The nanobody in these trials covered a patch near the C-terminus of an HTH LytTR-type domain-containing protein from Sphingobacterium sp. The patch consisted of two short strands, the loop joining them, and a nearby helix running toward the end of the chain. Nothing was tested at the bench: all structures and effects on binding are a model's predictions.

Target sequence: MEESMLLRAKQLPEQDHIIVNVEYKKTKIFLHEISYIEGLKDYVKIYLVDRESPLLTRSNLRGMEKILPTVDFLRIHNSFIVNKNRIEQVGQSKLTLPETALPIGKKYIKNIEQFI

Starting nanobody: QVQLVESGGGLVQAGGSLRLSCAASRRDDSILVMAWFRQAPGKEREFVAKISLLSDSTTYGDSVKGRFTISRDKGKNTVYLQMDSLKPEDTAVYYCAAGNTLRDVENAERYKYWGQGTQVTVSS

Residues are numbered sequentially along each chain, without an antibody numbering scheme. At the start, the binder's CDR1 lay against the target's Gly91–Ser93 loop, CDR2 spanned from Gln92 to Glu113 on the helix, and CDR3 reached the terminal Ile116. Each trial altered the working design, the best one so far.

## Trial 1: Asp29Ile and Leu32Phe

The binder's Asp29 hydrogen-bonded to the target's Gln92 and Ser93, and its Leu32 rested on Val90, Gly91 and Gln92. Against the target, the variant was predicted to perform far worse than the working design. No reliable pose emerged. Isoleucine cannot make side-chain hydrogen bonds, and phenylalanine may have crowded the loop.

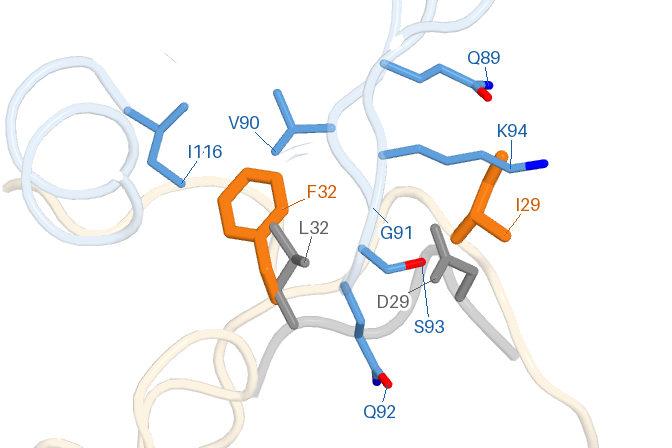
Asp29Ile and Leu32Phe beside target residues Val90 to Ser93, with old side chains gray, new ones orange and the target's residues blue. Here and below, any dashes link polar atoms that lie close in one sampled model; the text goes by what most predictions agree on, which may be fewer bonds.

## Trial 2: Asp29Gln and Ser55Leu

Asp29 held the target's loop, while Ser55 in CDR2 hydrogen-bonded to the target's Glu113. Per the model, the pair probably impaired recognition severely. The binder could not be placed with confidence, perhaps because polar contacts at both ends of the site were disturbed together.

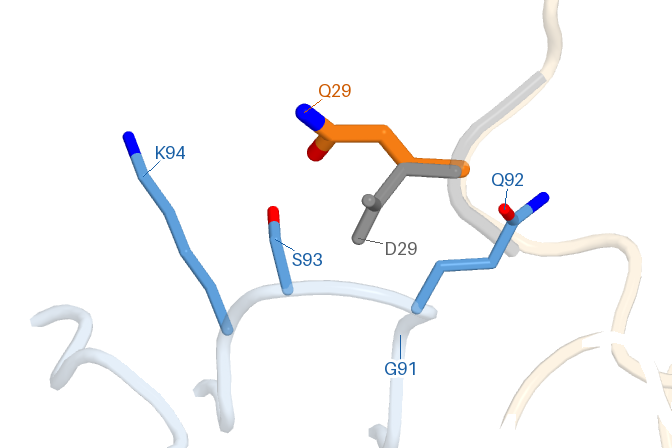
Asp29Gln, laid onto the earlier pose, near target residues Gly91 to Lys94.

## Trial 3: Ser52Arg and Leu54Tyr

In CDR2, Ser52 hydrogen-bonded to the target's Glu113, and Leu54 nestled among Gln92, Ile109, Ile112 and Glu113. Predicted binding after these changes was sharply reduced. There was no trustworthy pose. Arginine could in principle pair with glutamate, but it may have been too long for a gap that serine already bridged.

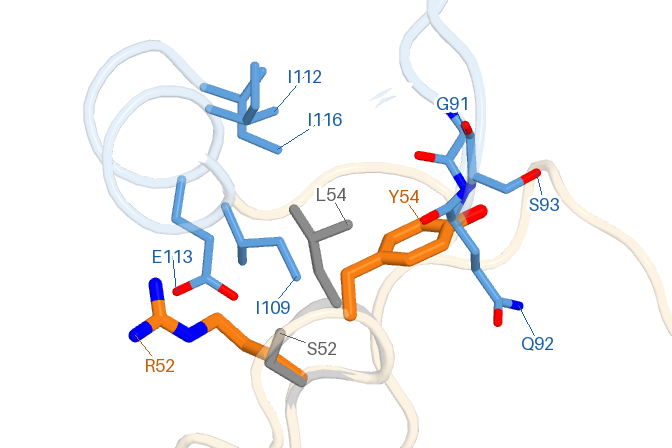
Ser52Arg and Leu54Tyr, laid onto the earlier pose, near the target's Gln92, Ile109, Ile112 and Glu113.

## Trial 4: Asp29Gln and Ser30Thr

Beside the loop-binding Asp29, the binder's Ser30 only grazed the target's Gln89 and Val90. The variant was predicted to perform far worse than the working design. Its placement was uncertain. Glutamine is longer than aspartate and uncharged, either of which could have upset the hydrogen bonds.

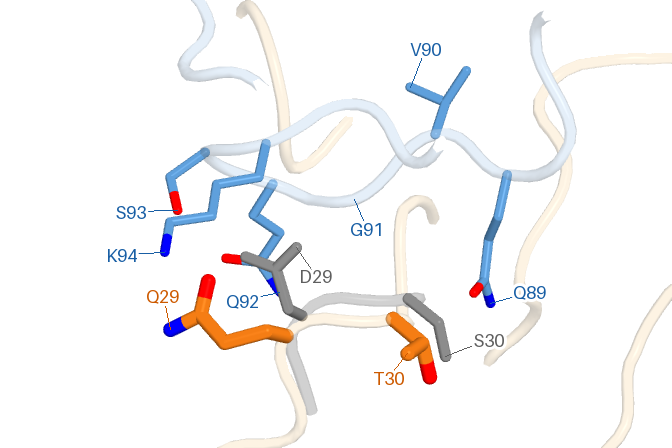
Asp29Gln and Ser30Thr near target residues Gln89 to Lys94.

## Trial 5: Asp29Asn and Ser30Thr

The same two binder residues, facing the target's loop and strand, were changed again. Per the model, recognition probably suffered badly. No convincing pose formed, although asparagine is close to aspartate in size. This suggests that the carboxylate itself mattered, but the threonine could also have been responsible.

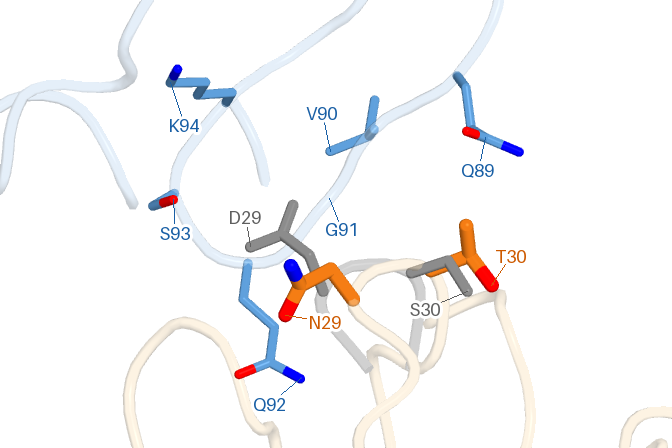
Asp29Asn and Ser30Thr near target residues Gln89 to Lys94.

## Trial 6: Ser30Trp and Asn100Gln

Ser30 only skimmed the target's Gln89 and Val90, and Asn100 in CDR3 had no lasting contact. Predicted binding after these changes was improved, and the variant became the working design. Trp30 spread over the target's Gln89, Val90, Gly91, Lys94 and Thr96, while the binder's Gln100 just brushed Gln89. Asp29 also settled against Ser93. The broad indole ring probably helped by covering unused strand surface, though neither change was tested alone.

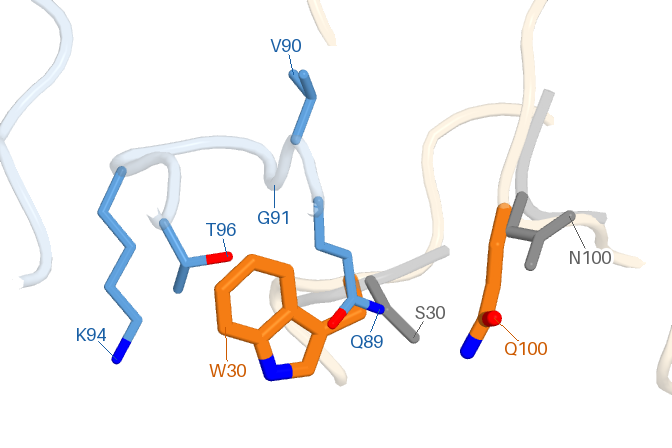
Ser30Trp and Asn100Gln with the target's Gln89, Val90, Gly91, Lys94 and Thr96.

## Trial 7: Asp29Phe and Trp30Phe

Asp29 bonded to the target's loop, and Trp30 covered the adjoining strands. Against the target, the variant was predicted to perform far worse than the working design. The model found no dependable pose. One ring removed the carboxylate, and the other probably offered less surface than tryptophan.

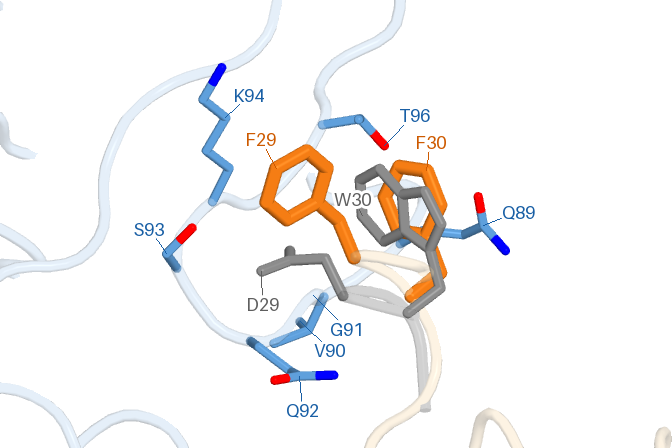
Asp29Phe and Trp30Phe near target residues Gln89 to Lys94 and Thr96.

## Trial 8: Ser55His and Ser57Lys

The binder's Ser55 hydrogen-bonded to the target's Glu113, which Ser57 only just reached. Per the model, the pair probably impaired recognition greatly. His55 leaned on Glu113 and Lys57 formed a salt bridge with it, but Ser52 lost its hydrogen bond, and Leu53 and Leu54 lost some packing. The new charge pair apparently could not repay the disruption of a close fit.

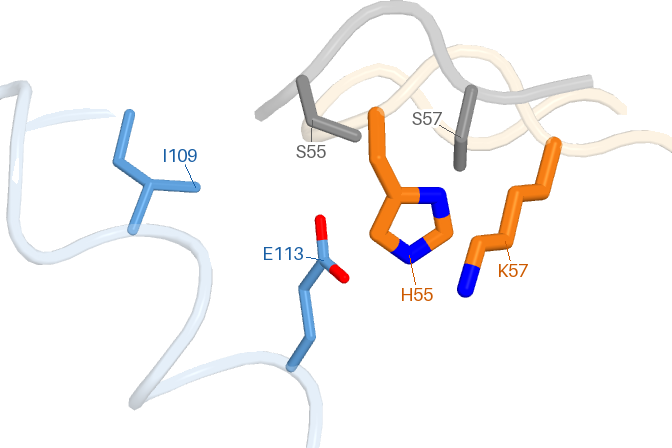
Ser55His and Ser57Lys with the target's Ile109 and Glu113.

## Trial 9: Leu53Asn and Leu54Tyr

Both CDR2 leucines touched the target's Gln92, and Leu54 also met Glu113. Predicted binding after these changes was reduced. Asn53 still met Gln92, and Tyr54 reached widely, from Val90 to Ile116. However, the binder's Ser52 and Leu102 both lost hold of Glu113, suggesting that the ring gained contacts by displacing its neighbours.

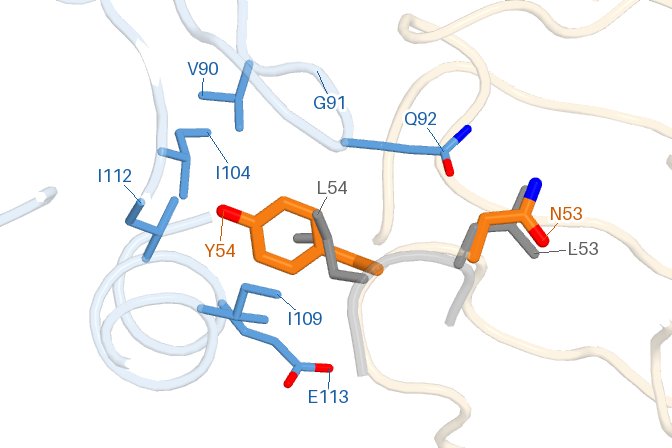
Leu53Asn and Leu54Tyr with target residues including Gln92, Ile109, Ile112 and Glu113.

## Trial 10: Asp29Gln and Ser55Ile

Asp29 and Ser55 supplied hydrogen bonds to the target's loop and Glu113, respectively. The variant was predicted to perform worse than the working design. Gln29 kept the bonds to the loop backbone and touched Lys94, but lost the bond to the Ser93 side chain. Ile55 lay against Lys110 and Glu113, bonding only through its backbone. The binder's Ser57 gained a bond to Glu113, evidently too little compensation.

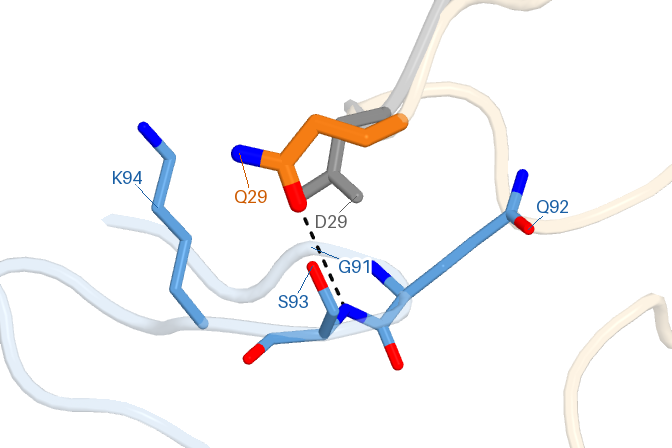
Asp29Gln near target residues Gly91 to Lys94.

## Trial 11: Asp29Pro and Leu53Glu

Asp29 engaged the target's loop through both backbone and side chain, and Leu53 rested on Gln92. Per the model, recognition was probably badly impaired. No pose was secure. Proline lacks both a carboxylate and a backbone NH, and glutamate put charge at a packing position, so either could have contributed.

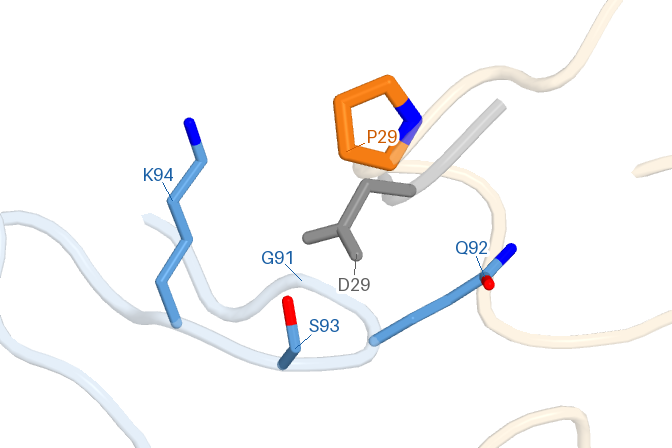
Asp29Pro near target residues Gly91 to Lys94.

## Trial 12: Leu53Ser and Leu54Tyr

Leu53 lay on the target's Gln92, and Leu54 between Gln92 and Glu113. Predicted binding after these changes was reduced. Ser53 kept its contact, and Tyr54 added Ile109 and Ile116. As in trial 9, the binder's Ser52 and Leu102 let go of Glu113. The repetition points to the tyrosine, although both variants also gave up Leu53.

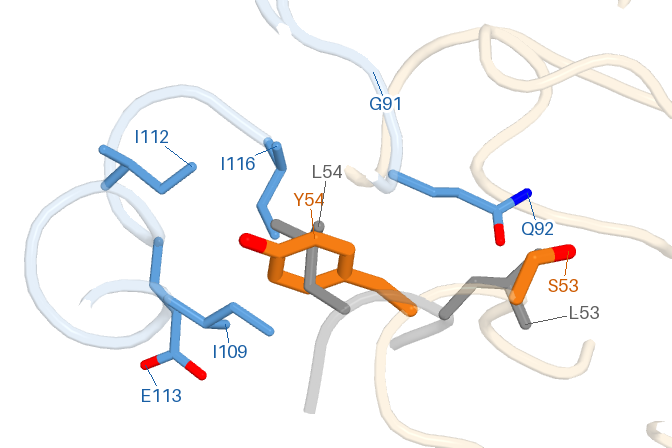
Leu53Ser and Leu54Tyr with target residues including Gln92, Ile109, Glu113 and Ile116.

## Trial 13: Leu32Asp and Leu53Phe

Leu32 covered the target's Val90 to Gln92, and Leu53 also touched Gln92. Against the target, the variant was predicted to perform far worse than the working design. Its position could not be established. Burying an aspartate against this uncharged stretch would be costly, and phenylalanine may have added crowding.

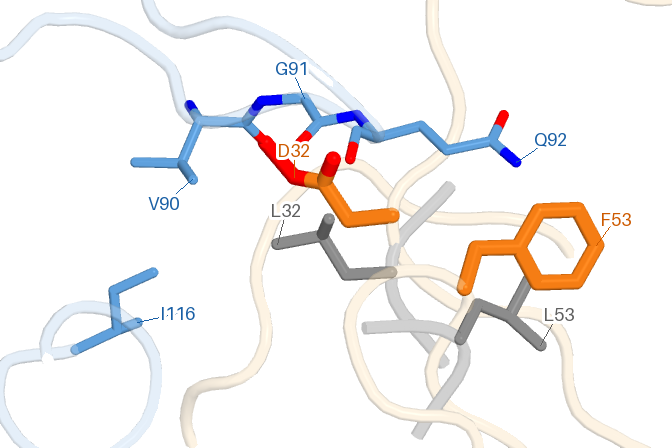
Leu32Asp and Leu53Phe near the target's Val90, Gly91, Gln92 and Ile116.

## Trial 14: Leu32Ile and Thr101Asn

Leu32 lay along the target's Val90 to Gln92, while Thr101 in CDR3 made no steady contact. Per the model, the pair probably enhanced recognition, and it was carried forward. Ile32 touched only Gly91, and Asn101 stayed clear of the target. Elsewhere in the binder, Trp30 reached Leu95, Ser57 bonded to Glu113 and Gln100 bonded to Gln89, while Leu53 left Gln92. The benefit may have come indirectly, through a better seating of the CDRs.

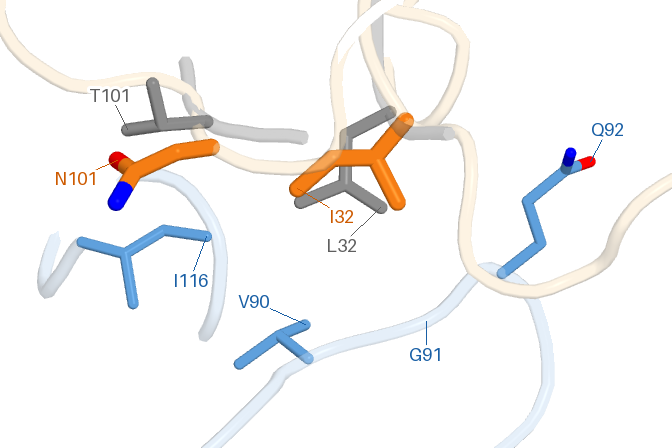
Leu32Ile and Thr101Asn with the target's Val90, Gly91, Gln92 and Ile116.

## Trial 15: Leu54Phe and Ser55Thr

Leu54 touched the target's Gln92 and Glu113, and Ser55 bonded to Glu113 through backbone and side chain. Predicted binding after these changes was sharply reduced. Phe54 made broad contacts, much as tyrosine had, and Thr55 kept only the side-chain bond. Extra bulk may have strained CDR2, but the contacts do not explain so large a drop.

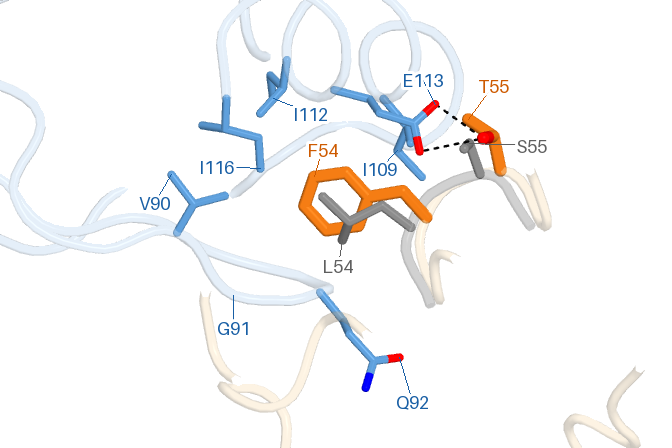
Leu54Phe and Ser55Thr with target residues including Gln92, Ile109, Ile112 and Glu113.

## Trial 16: Trp30Ser and Ser55Ile

Trp30 covered both target strands, and Ser55 bonded to Glu113. The variant was predicted to perform worse than the working design. Ser30 touched only Gln89, and Ile55 met Ile109 and Glu113 without hydrogen bonding. The binder's Ser57 and Gln100 lost their bonds too. Both the smaller footprint and the missing polar contacts probably counted.

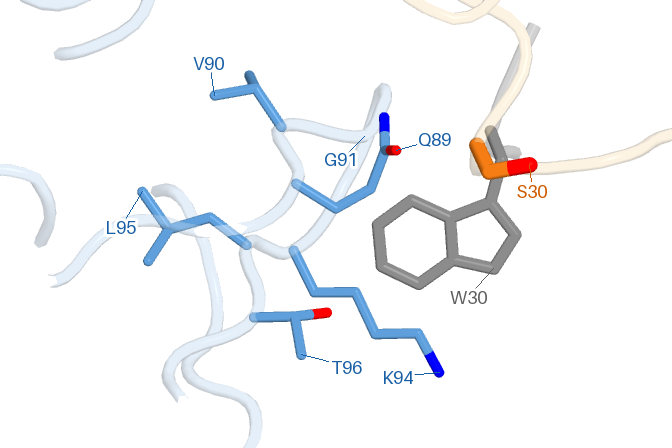
Trp30Ser with target residues Gln89 to Gly91 and Lys94 to Thr96.

## Trial 17: Asp29Val and Ile32Leu

Asp29 gripped the target's loop, and Ile32 touched Gly91. Per the model, the pair probably impaired recognition severely. Val29 retained only the backbone bond to Gln92, while Leu32 regained its former contacts. The binder's Gln100 lost its bond to Gln89. Leucine had served in earlier working designs, so losing the aspartate was the likelier main cause.

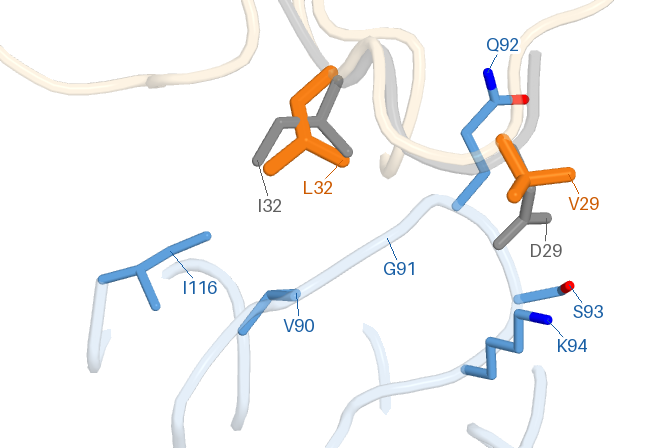
Asp29Val and Ile32Leu near target residues Val90 to Lys94.

## Trial 18: Ile32Met and Ser52Lys

Ile32 sat on the target's Gly91, and Ser52 bonded to Glu113. Predicted binding after these changes was greatly reduced. No credible pose remained. As with arginine in trial 3, a long basic side chain may not have fitted at position 52, though methionine could share the blame.

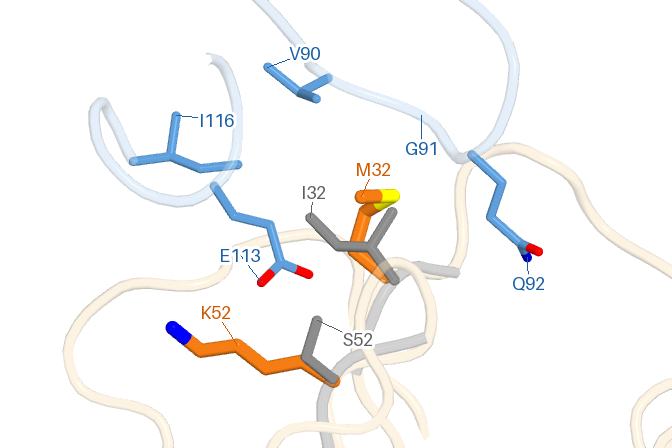
Ile32Met and Ser52Lys near the target's Val90 to Gln92 and Glu113.

## Trial 19: Arg103Asp and Ala108Glu

In CDR3, Arg103 by now only brushed the target's Phe115 and Ile116, and Ala108 made no steady contact. Against the target, the variant was predicted to perform better than the working design, and replaced it. Neither new residue contacted the target consistently. The binder's Leu53 returned to Gln92, while Trp30, Leu54 and Ser55 each lost a contact. The contacts do not explain the gain; altered charge or CDR3 shape may have contributed.

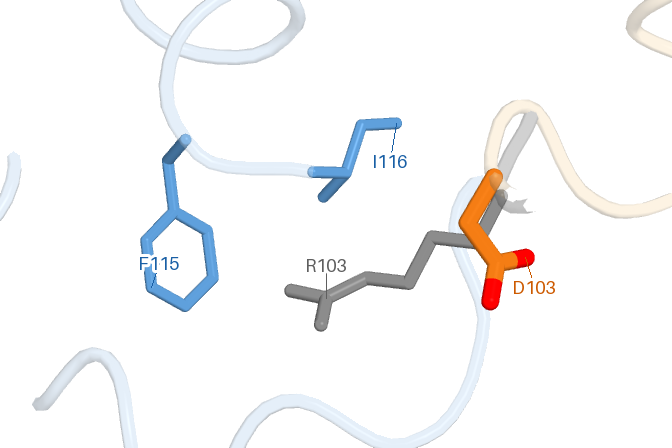
Arg103Asp near the target's Phe115 and Ile116.

## The resulting design

The best design came from trial 19 and carried Ser30Trp, Leu32Ile, Asn100Gln, Thr101Asn, Arg103Asp and Ala108Glu. It was predicted to bind far better than the starting nanobody, with a confidently modelled interface.

Final nanobody: QVQLVESGGGLVQAGGSLRLSCAASRRDDWIIVMAWFRQAPGKEREFVAKISLLSDSTTYGDSVKGRFTISRDKGKNTVYLQMDSLKPEDTAVYYCAAGQNLDDVENEERYKYWGQGTQVTVSS

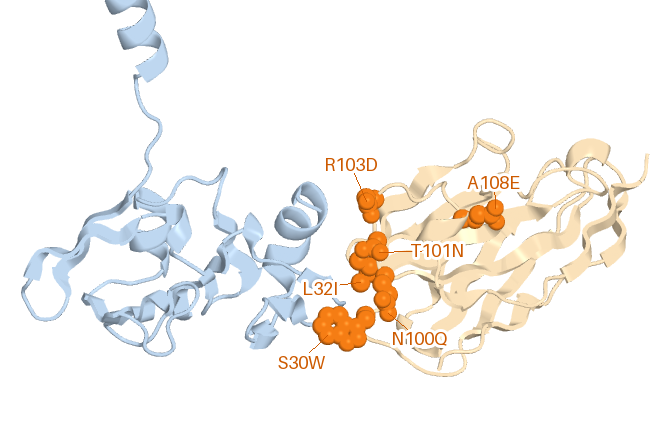
The final complex, with the target pale blue, the binder pale orange and side chains that differ from the start as orange spheres.

## What the target wants

At the target's Gly91–Ser93 loop, the predictions favor aspartate at binder position 29, supported by backbone bonds from Asp28 and Ile31. Every variant replacing Asp29 fared worse, even with asparagine or glutamine. Beside it, they favor tryptophan at 30 to cover the strands, a compact aliphatic residue such as isoleucine at 32, and glutamine at 100 to bond with the target's Gln89.

Around the target's Glu113, they favor small hydroxyl-bearing residues, namely serines at binder positions 52, 55 and 57. Leucines at 53 and 54 suit the target's Gln92, and leucine at 102 covers Glu113 and Ile116. Acidic residues at binder positions 103 and 108 were favored together, for unclear reasons.

The predictions argue against aromatic rings at binder position 54, long basic residues at 52, and bulkier replacements for Ser55, even when these add contacts. Because all changes came in pairs, each of these preferences remains an inference.